Designing a minibinder against ecotin

The site considered here, on ecotin from a BD1-7 clade bacterium, poses a problem of mixed chemistry. Its strands and loops present nonpolar side chains among exposed backbone groups and charges of both signs. A binder has to cover the greasy parts while leaving nearby polar groups with either a partner or access to water.

The target sequence is: MTKHIKKQLHTFGFMALLLAGTQALADKDDIHMFPEADKNQDRFVIRVPEQEDESLFKLEIVASRLQKADCNLRALRGELDQESVKGWGYSYYELEDVKPGPSTMMACPQPAKKRYVPIVGKEFTLRYNSRLPYVIYVPKGIDVKFRIWRTTLDAESASKI

The starting binder, a helical protein of 63 residues, is: NEEEFQRLLEMARQFFDDERDYEEFKELARRKVEEYERNGGAGMDLHEMFRFVLFDFLRRKRQ

In silico complex, binder last:
Amino acid sequence: MTKHIKKQLHTFGFMALLLAGTQALADKDDIHMFPEADKNQDRFVIRVPEQEDESLFKLEIVASRLQKADCNLRALRGELDQESVKGWGYSYYELEDVKPGPSTMMACPQPAKKRYVPIVGKEFTLRYNSRLPYVIYVPKGIDVKFRIWRTTLDAESASKI
Amino acid sequence: NEEEFQRLLEMARQFFDDERDYEEFKELARRKVEEYERNGGAGMDLHEMFRFVLFDFLRRKRQ
């Protein structure tokens, strides 16, 4: 085994590190046409796997805010607005109008602690598209996760009665 | 634990007018708890899992 074989083994390991670093670099380089987040916002990027028939899939955005909350079951309300990059037509999304939402009303004997409080609203389910990134702006303190939905291929008949 | 789960179910009752919807939610929540426990419960406590399951269910029912 020569030095060249050891170099190829290090190159293989370096390629594995590059794949992890490539995603981070691609996020920055691939999205330069999108506006930078304001000082009061964070910007998230989601990329989804290519599918043979993407019309069978949807992407759901799952947002939550880390905040001090008691034992009551509560959510916030918010609006996920779709915007376009000026001059280009690329879409991006802004989470806006985050405000108190539904809550139970119980006396809580334990002190409040930091909890992820879900944000609910309309338009959190998006068309599936693997060709473009989803670029999502949220107020600071909000976490963004996602869920992929898939439907069956065939519609089934409803009963006429 | 089971005691905490039952407390959360009773608390969630406040969001349901329709008994069938509440029964449907309870079945879903039970399945989610069982999946969570089978997977070792890593990364999320019961209250957090329950909170997300509840409001996810309510959002879908009210669309």

Every structure and binding outcome described here comes from computational prediction, and none has been measured.

In the starting model, binder helix 1 lays M11, Q14 and F15 against the target stretch from P102 to M106. Binder helix 3 brings F50, L54 and F55 onto target L73, sets H47 and R51 beside target R115, and ends in a charged cluster facing target E60 and R147. Each variant is made from the best design so far, called the incumbent, and is compared with it. Edited positions always belong to the binder.

Changing L to G at position 54, in helix 3, is predicted to be strongly deleterious. The leucine rests against target L73, whereas the glycine variant adopts a different pose, in which position 54 only grazes target W88 and Y90. Glycine removes the nonpolar side chain and tends to loosen helices, and either effect could unseat the binder. The starting design remains the incumbent.

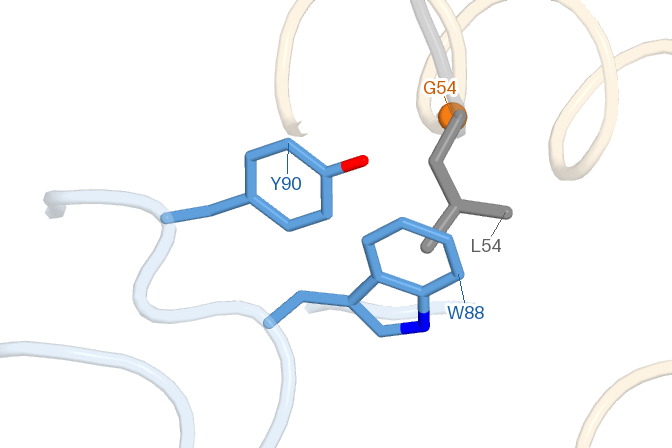
L to G at position 54 near target W88 and Y90, with the old binder laid onto the new pose, the old side chain in gray, the new residue in orange and target residues in blue. These views use one predicted model apiece and draw its polar contacts as dashes; a bond that most other predictions lack is treated as absent in the text.

An edit of L to Y at position 54 gives a large predicted loss. In place of leucine's contact with target L73, there is no reliable placement of the binder at all. Since both shrinking and enlarging this residue fare badly, the space probably suits a medium-sized aliphatic group.

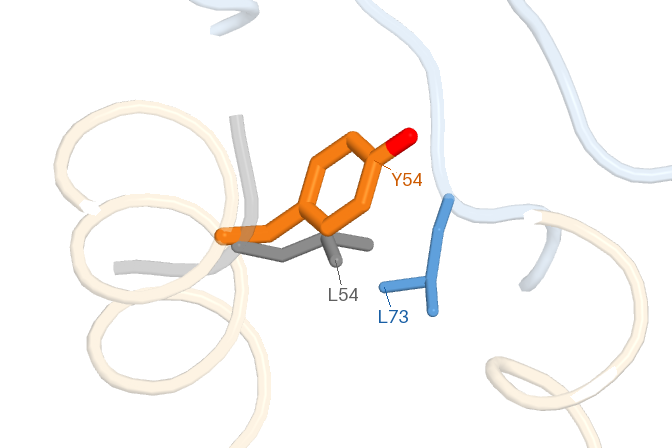
L to Y at position 54 beside target L73, with the variant laid onto the earlier pose.

A variant combining F to Y at position 15 with D to P at position 56 underperforms badly in silico. In the incumbent, F15 lies on target P102, S103 and T104, and D56 in helix 3 forms a salt bridge with target R147. The variant has no trustworthy pose. Proline removes the charge and may distort the helix, but its effect cannot be separated from that of the tyrosine.

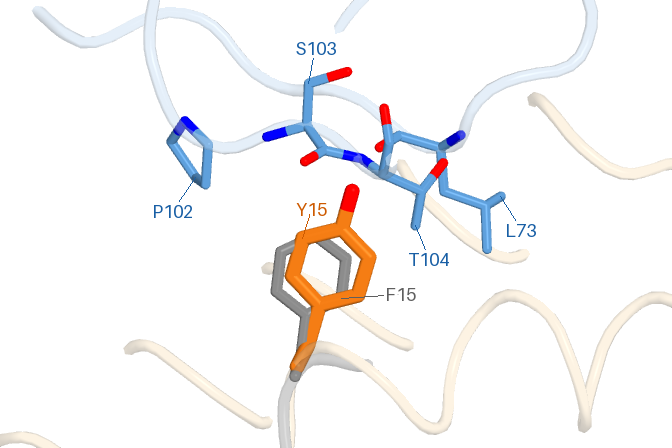
F to Y at position 15, superposed on the earlier pose, with target L73, P102, S103 and T104.

Changing H to W at position 47, in helix 3, is predicted to diminish binding sharply. The histidine hydrogen bonds to the backbone of target C71 and to target R115, against which it also rests. With tryptophan the binding mode becomes uncertain. The larger ring, which lacks histidine's acceptor nitrogen, probably cannot reproduce this compact polar arrangement.

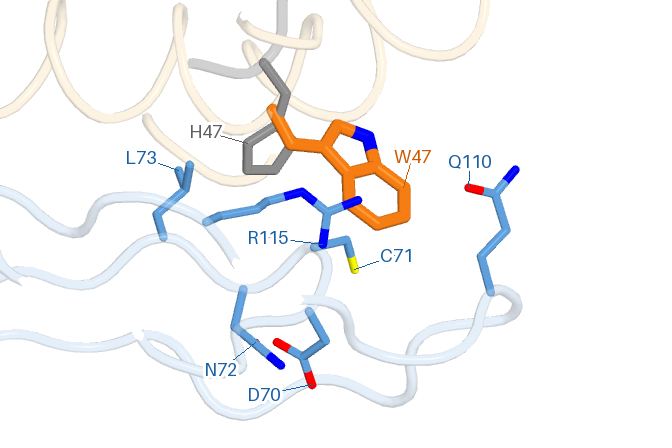
H to W at position 47 among target D70, C71, N72, L73, Q110 and R115.

The edit R to T at position 59, late in helix 3, is predicted to be beneficial. The arginine forms a salt bridge with target E60 but also sits near the positive charge of target R147. Threonine merely brushes target V120 and G121, and elsewhere binder Q14 loses its hydrogen bond to the backbone of target M105. Relief of charge repulsion may outweigh these losses, which shows why a salt bridge must be judged together with its neighbors. This variant becomes the incumbent.

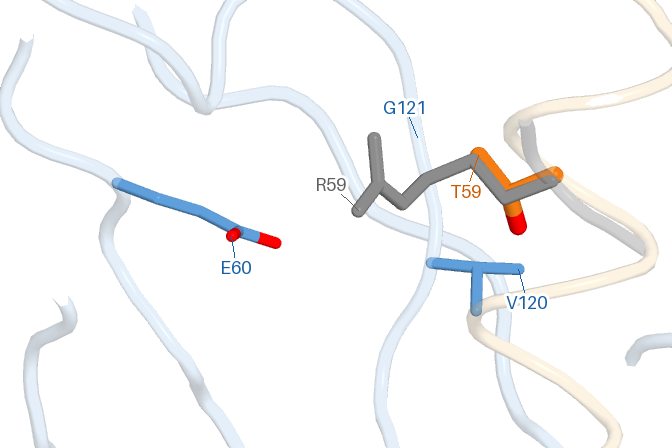
R to T at position 59 with target E60, V120 and G121.

Together, R to I at position 51 and F to Y at position 55 are predicted to be severely damaging. R51 lies against target R115 and P118 and hydrogen bonds to the backbone of target Y116, while isoleucine offers only nonpolar contact with target L73 and P118. Y55 keeps the phenylalanine's packing and adds hydrogen bonds to the backbone of target L73 and P102. Binder D45 gains salt bridges to target K113 and R115, but binder H47 loses its hydrogen bonds to target C71 and R115. New polar contacts therefore do not guarantee improvement, and this pair alone cannot show which edit is responsible.

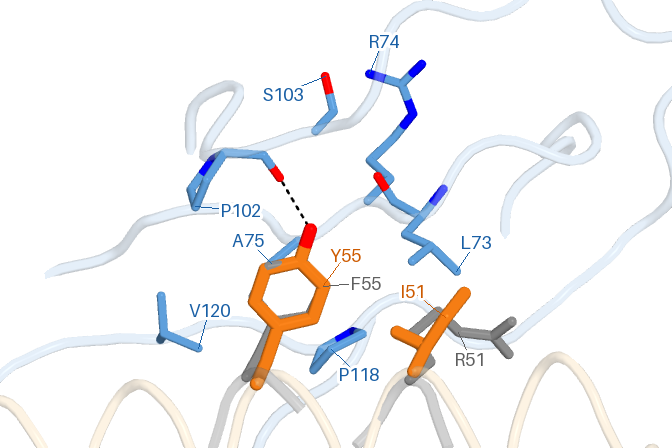
R to I at position 51 and F to Y at position 55, with target L73, R74, A75, P102 and P118.

Pairing L to V at position 8 with R to N at position 51 is predicted to be neutral. In helix 1, L8 hardly reaches target L73, whereas V8 packs against it. N51 gives up arginine's contacts around target R115, touching target L73 and hydrogen bonding to the backbone of target R74 instead. Binder D45 gains salt bridges to target K113 and R115, while binder H47 loses its hydrogen bond to R115. With no net advantage, the pair is not carried forward.

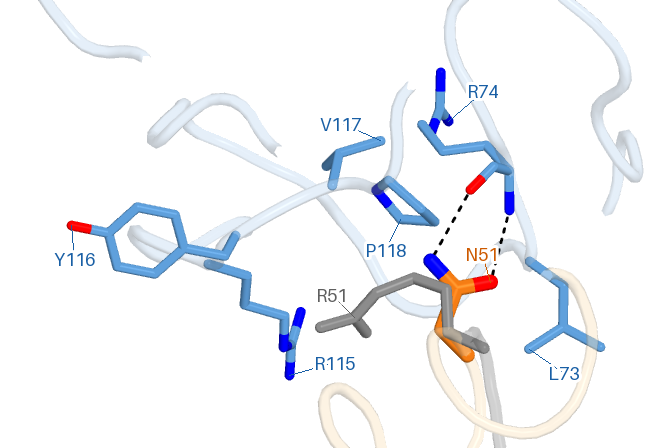
R to N at position 51 with target L73, R74 and R115 through P118.

Changing D to E at position 45, in a binder loop, brings a large predicted loss. In the incumbent the aspartate has only marginal contact with target K113, and the glutamate variant cannot be placed with confidence. The charge is unchanged and the side chain is just one methylene longer, so the contacts do not explain this result.

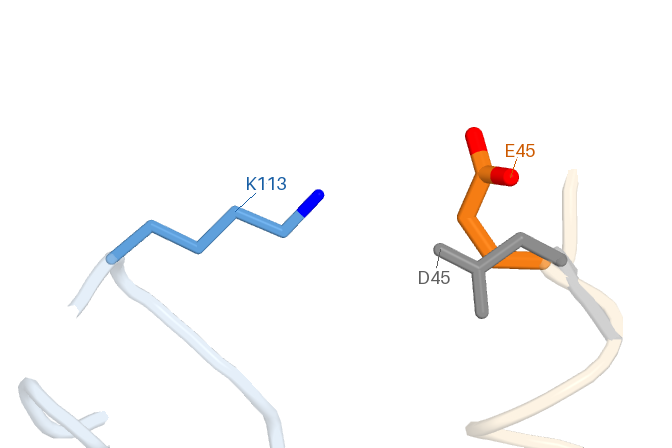
D to E at position 45 near target K113, with the variant overlaid on the earlier pose.

On its own, F to Y at position 55 is predicted to be strongly deleterious. The phenylalanine nestles among target L73, R74, A75, P102 and P118, and the tyrosine variant yields no dependable pose. The added hydroxyl is thus enough to do harm without any edit at position 51. It may crowd this largely nonpolar pocket or be costly to strip of water.

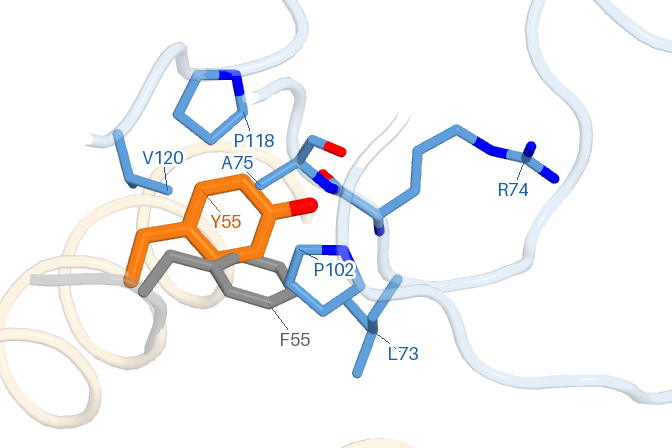
F to Y at position 55, laid onto the earlier pose, with target L73, R74, A75, P102, P118 and V120.

With M in place of the ring, F to M at position 55 underperforms by a wide margin in silico. The broad contact spanning target L73, P102 and P118 gives way to an uncertain binding mode. Methionine is nonpolar but flexible, which suggests that the pocket needs the flat, rigid shape of phenylalanine as well as its greasiness.

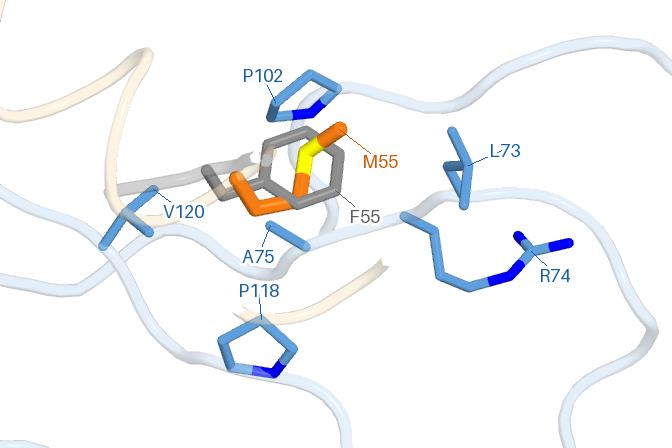
F to M at position 55 among target L73, R74, A75, P102, P118 and V120.

Made alone, R to N at position 51 is predicted to boost binding. Asparagine again touches target L73 and hydrogen bonds to the backbone of target R74, replacing an arginine that sits against the like charge of target R115. Binder D45 gains salt bridges to target K113 and R115, although binder H47 loses its hydrogen bond to R115 and binder F15 leaves target P102. Removing repulsion while keeping a bond to the target backbone plausibly accounts for the gain. The earlier neutral pair now suggests that valine at position 8 cancels this benefit. The new incumbent carries N51 and T59.

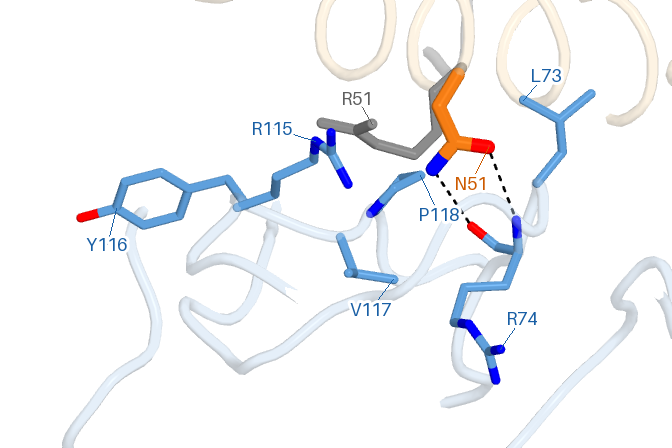
R to N at position 51 beside target L73, R74, R115, Y116, V117 and P118.

The combination of L to T at position 8 and D to Y at position 56 is predicted to be highly damaging. L8 only skims target L73, while D56 pairs with target R147 despite lying near the negative charge of target E60. No convincing pose emerges for the variant. Loss of the salt bridge could be the cause, as could a weakening of helix 1 by threonine.

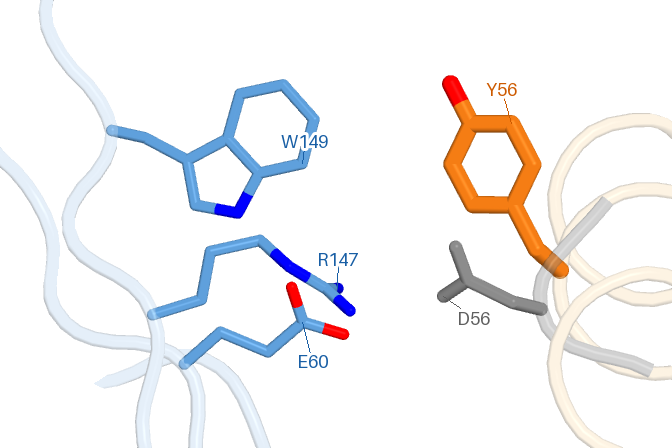
D to Y at position 56, superposed on the earlier pose, with target E60, R147 and W149.

Changing F to W at position 50, in helix 3, gives a predicted loss. Both rings lie against target L73, so the contacts offer no clear explanation. The extra bulk finds no new partner, and the incumbent keeps F50.

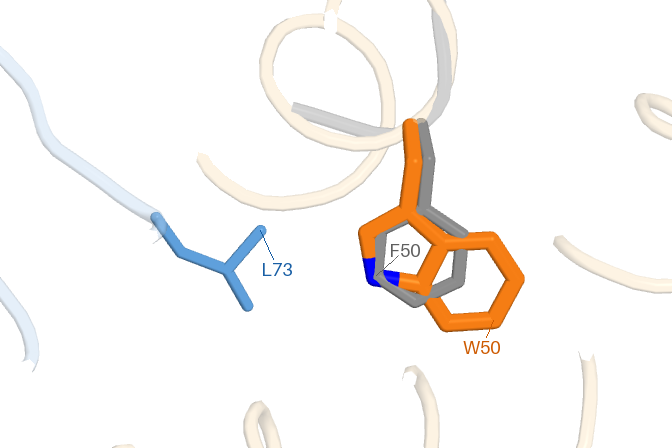
F to W at position 50 beside target L73.

An edit of F to L at position 55 is predicted to diminish binding greatly. Leucine still reaches target A75 and P118 but loses target L73, R74 and P102. Added contacts from binder M11 and Q14 do not compensate. Leucine appears to underfill the pocket, consistent with a preference for an unsubstituted aromatic ring.

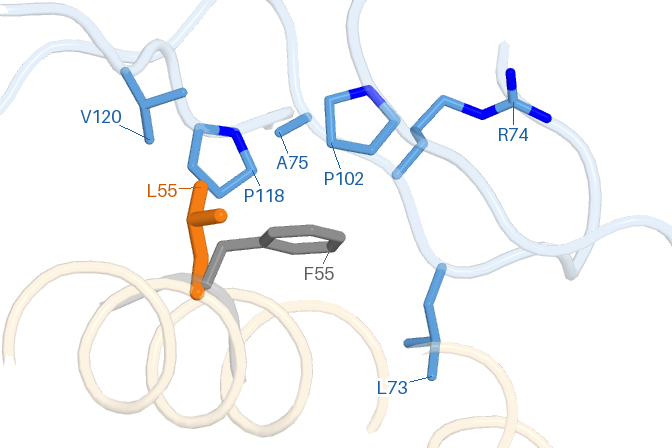
F to L at position 55 with target L73, R74, A75, P102, P118 and V120.

The variant with A to R at position 12, in helix 1, underperforms severely in silico. Alanine lies at the edge of contact with target L73, and with arginine the binder has no well-defined placement. A long, charged side chain may find too little room here, either against the target or between the binder's own helices.

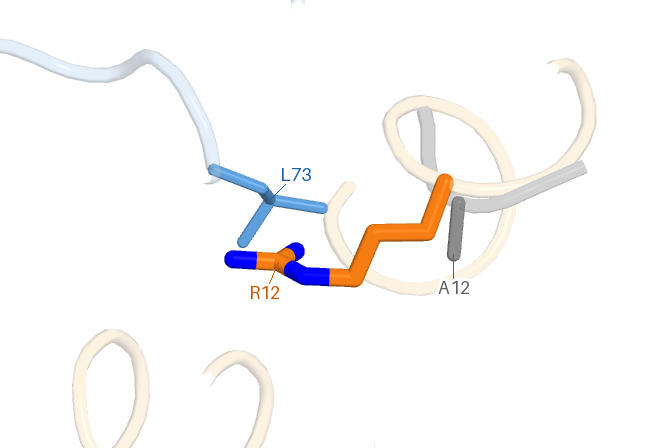
A to R at position 12 near target L73, with the variant laid onto the earlier pose.

Changing N to L at position 51 is predicted to be deleterious. Leucine touches target L73 and P118, but its side chain cannot make asparagine's hydrogen bond to the backbone of target R74. Binder M11 and H47 also lose interactions with target N72. Because the two side chains are similar in size, the polar amide is probably what matters, and N51 stays.

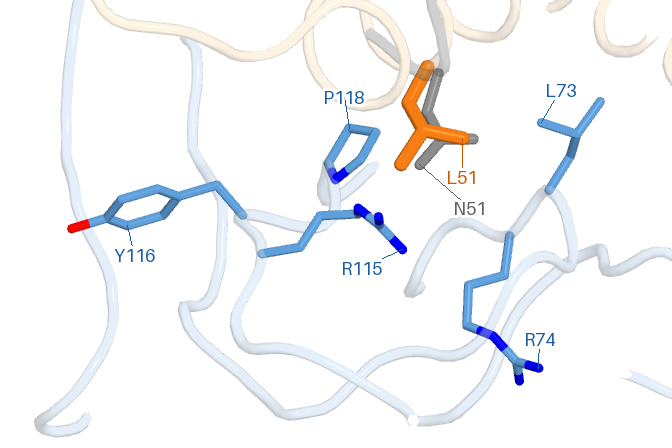
N to L at position 51 with target L73, R74, R115, Y116 and P118.

A variant joining M to L at position 11 with F to M at position 15 outperforms the incumbent in silico. L11 retains the methionine's contacts with target N72, L73 and M106 and adds target T104. M15 keeps target S103 and T104 and recovers target P102. Hydrogen bonds return from binder Q14 to the backbone of target M105 and from binder H47 to target R115, while H47 loses its bond to the backbone of target N72. Helix 1 seems to settle more snugly against the target loop, though neither edit can be credited alone. Both are carried forward.

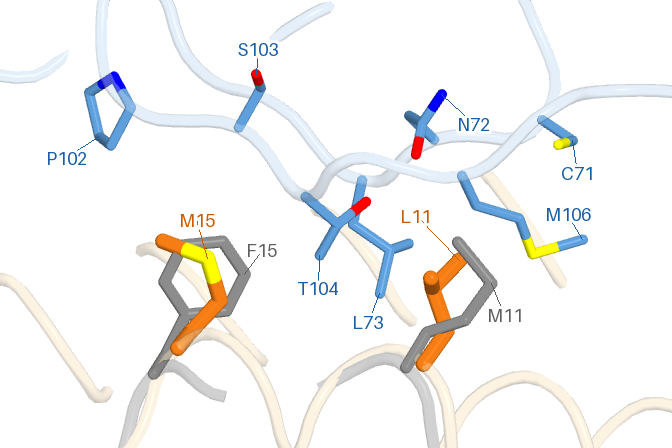
M to L at position 11 and F to M at position 15, with target C71 through L73, P102 through T104, and M106.

This variant is the best design overall. It differs from the start by L11, M15, N51 and T59, which together give a large predicted gain and a confidently modelled interface.

Its sequence is: NEEEFQRLLELARQMFDDERDYEEFKELARRKVEEYERNGGAGMDLHEMFNFVLFDFLTRKRQ

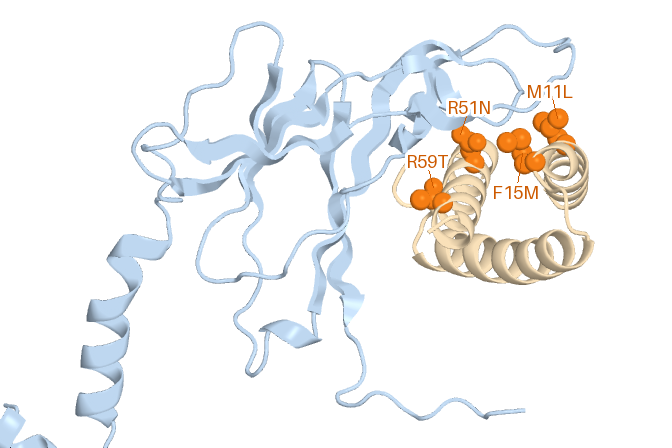
The whole final complex, with the target in pale blue, the binder in pale orange and the side chains that differ from the start as orange spheres.

The predictions favor a binder that surrounds target L73 with closely fitted nonpolar side chains. Helix 3 supplies most of them: phenylalanine at position 55 for the pocket bounded by target A75, P102 and P118, leucine at 54, and phenylalanine at 50. On helix 1, leucine at 11 and methionine at 15 are favored as a pair for covering target P102 to M106.

Around this core, the models prefer compact polar residues that reach the target backbone, namely histidine at 47 and asparagine at 51, along with a small, uncharged residue such as threonine at 59. Aspartates at 45 and 56 pair with target K113 and R147, although position 56 is never edited alone. The predictions argue against arginine at 51 or 59, where it meets the target's own arginines, and against larger side chains at 12, 45, 47 and 50. They also disfavor glycine or tyrosine at 54, and even conservative replacements for the phenylalanine at 55.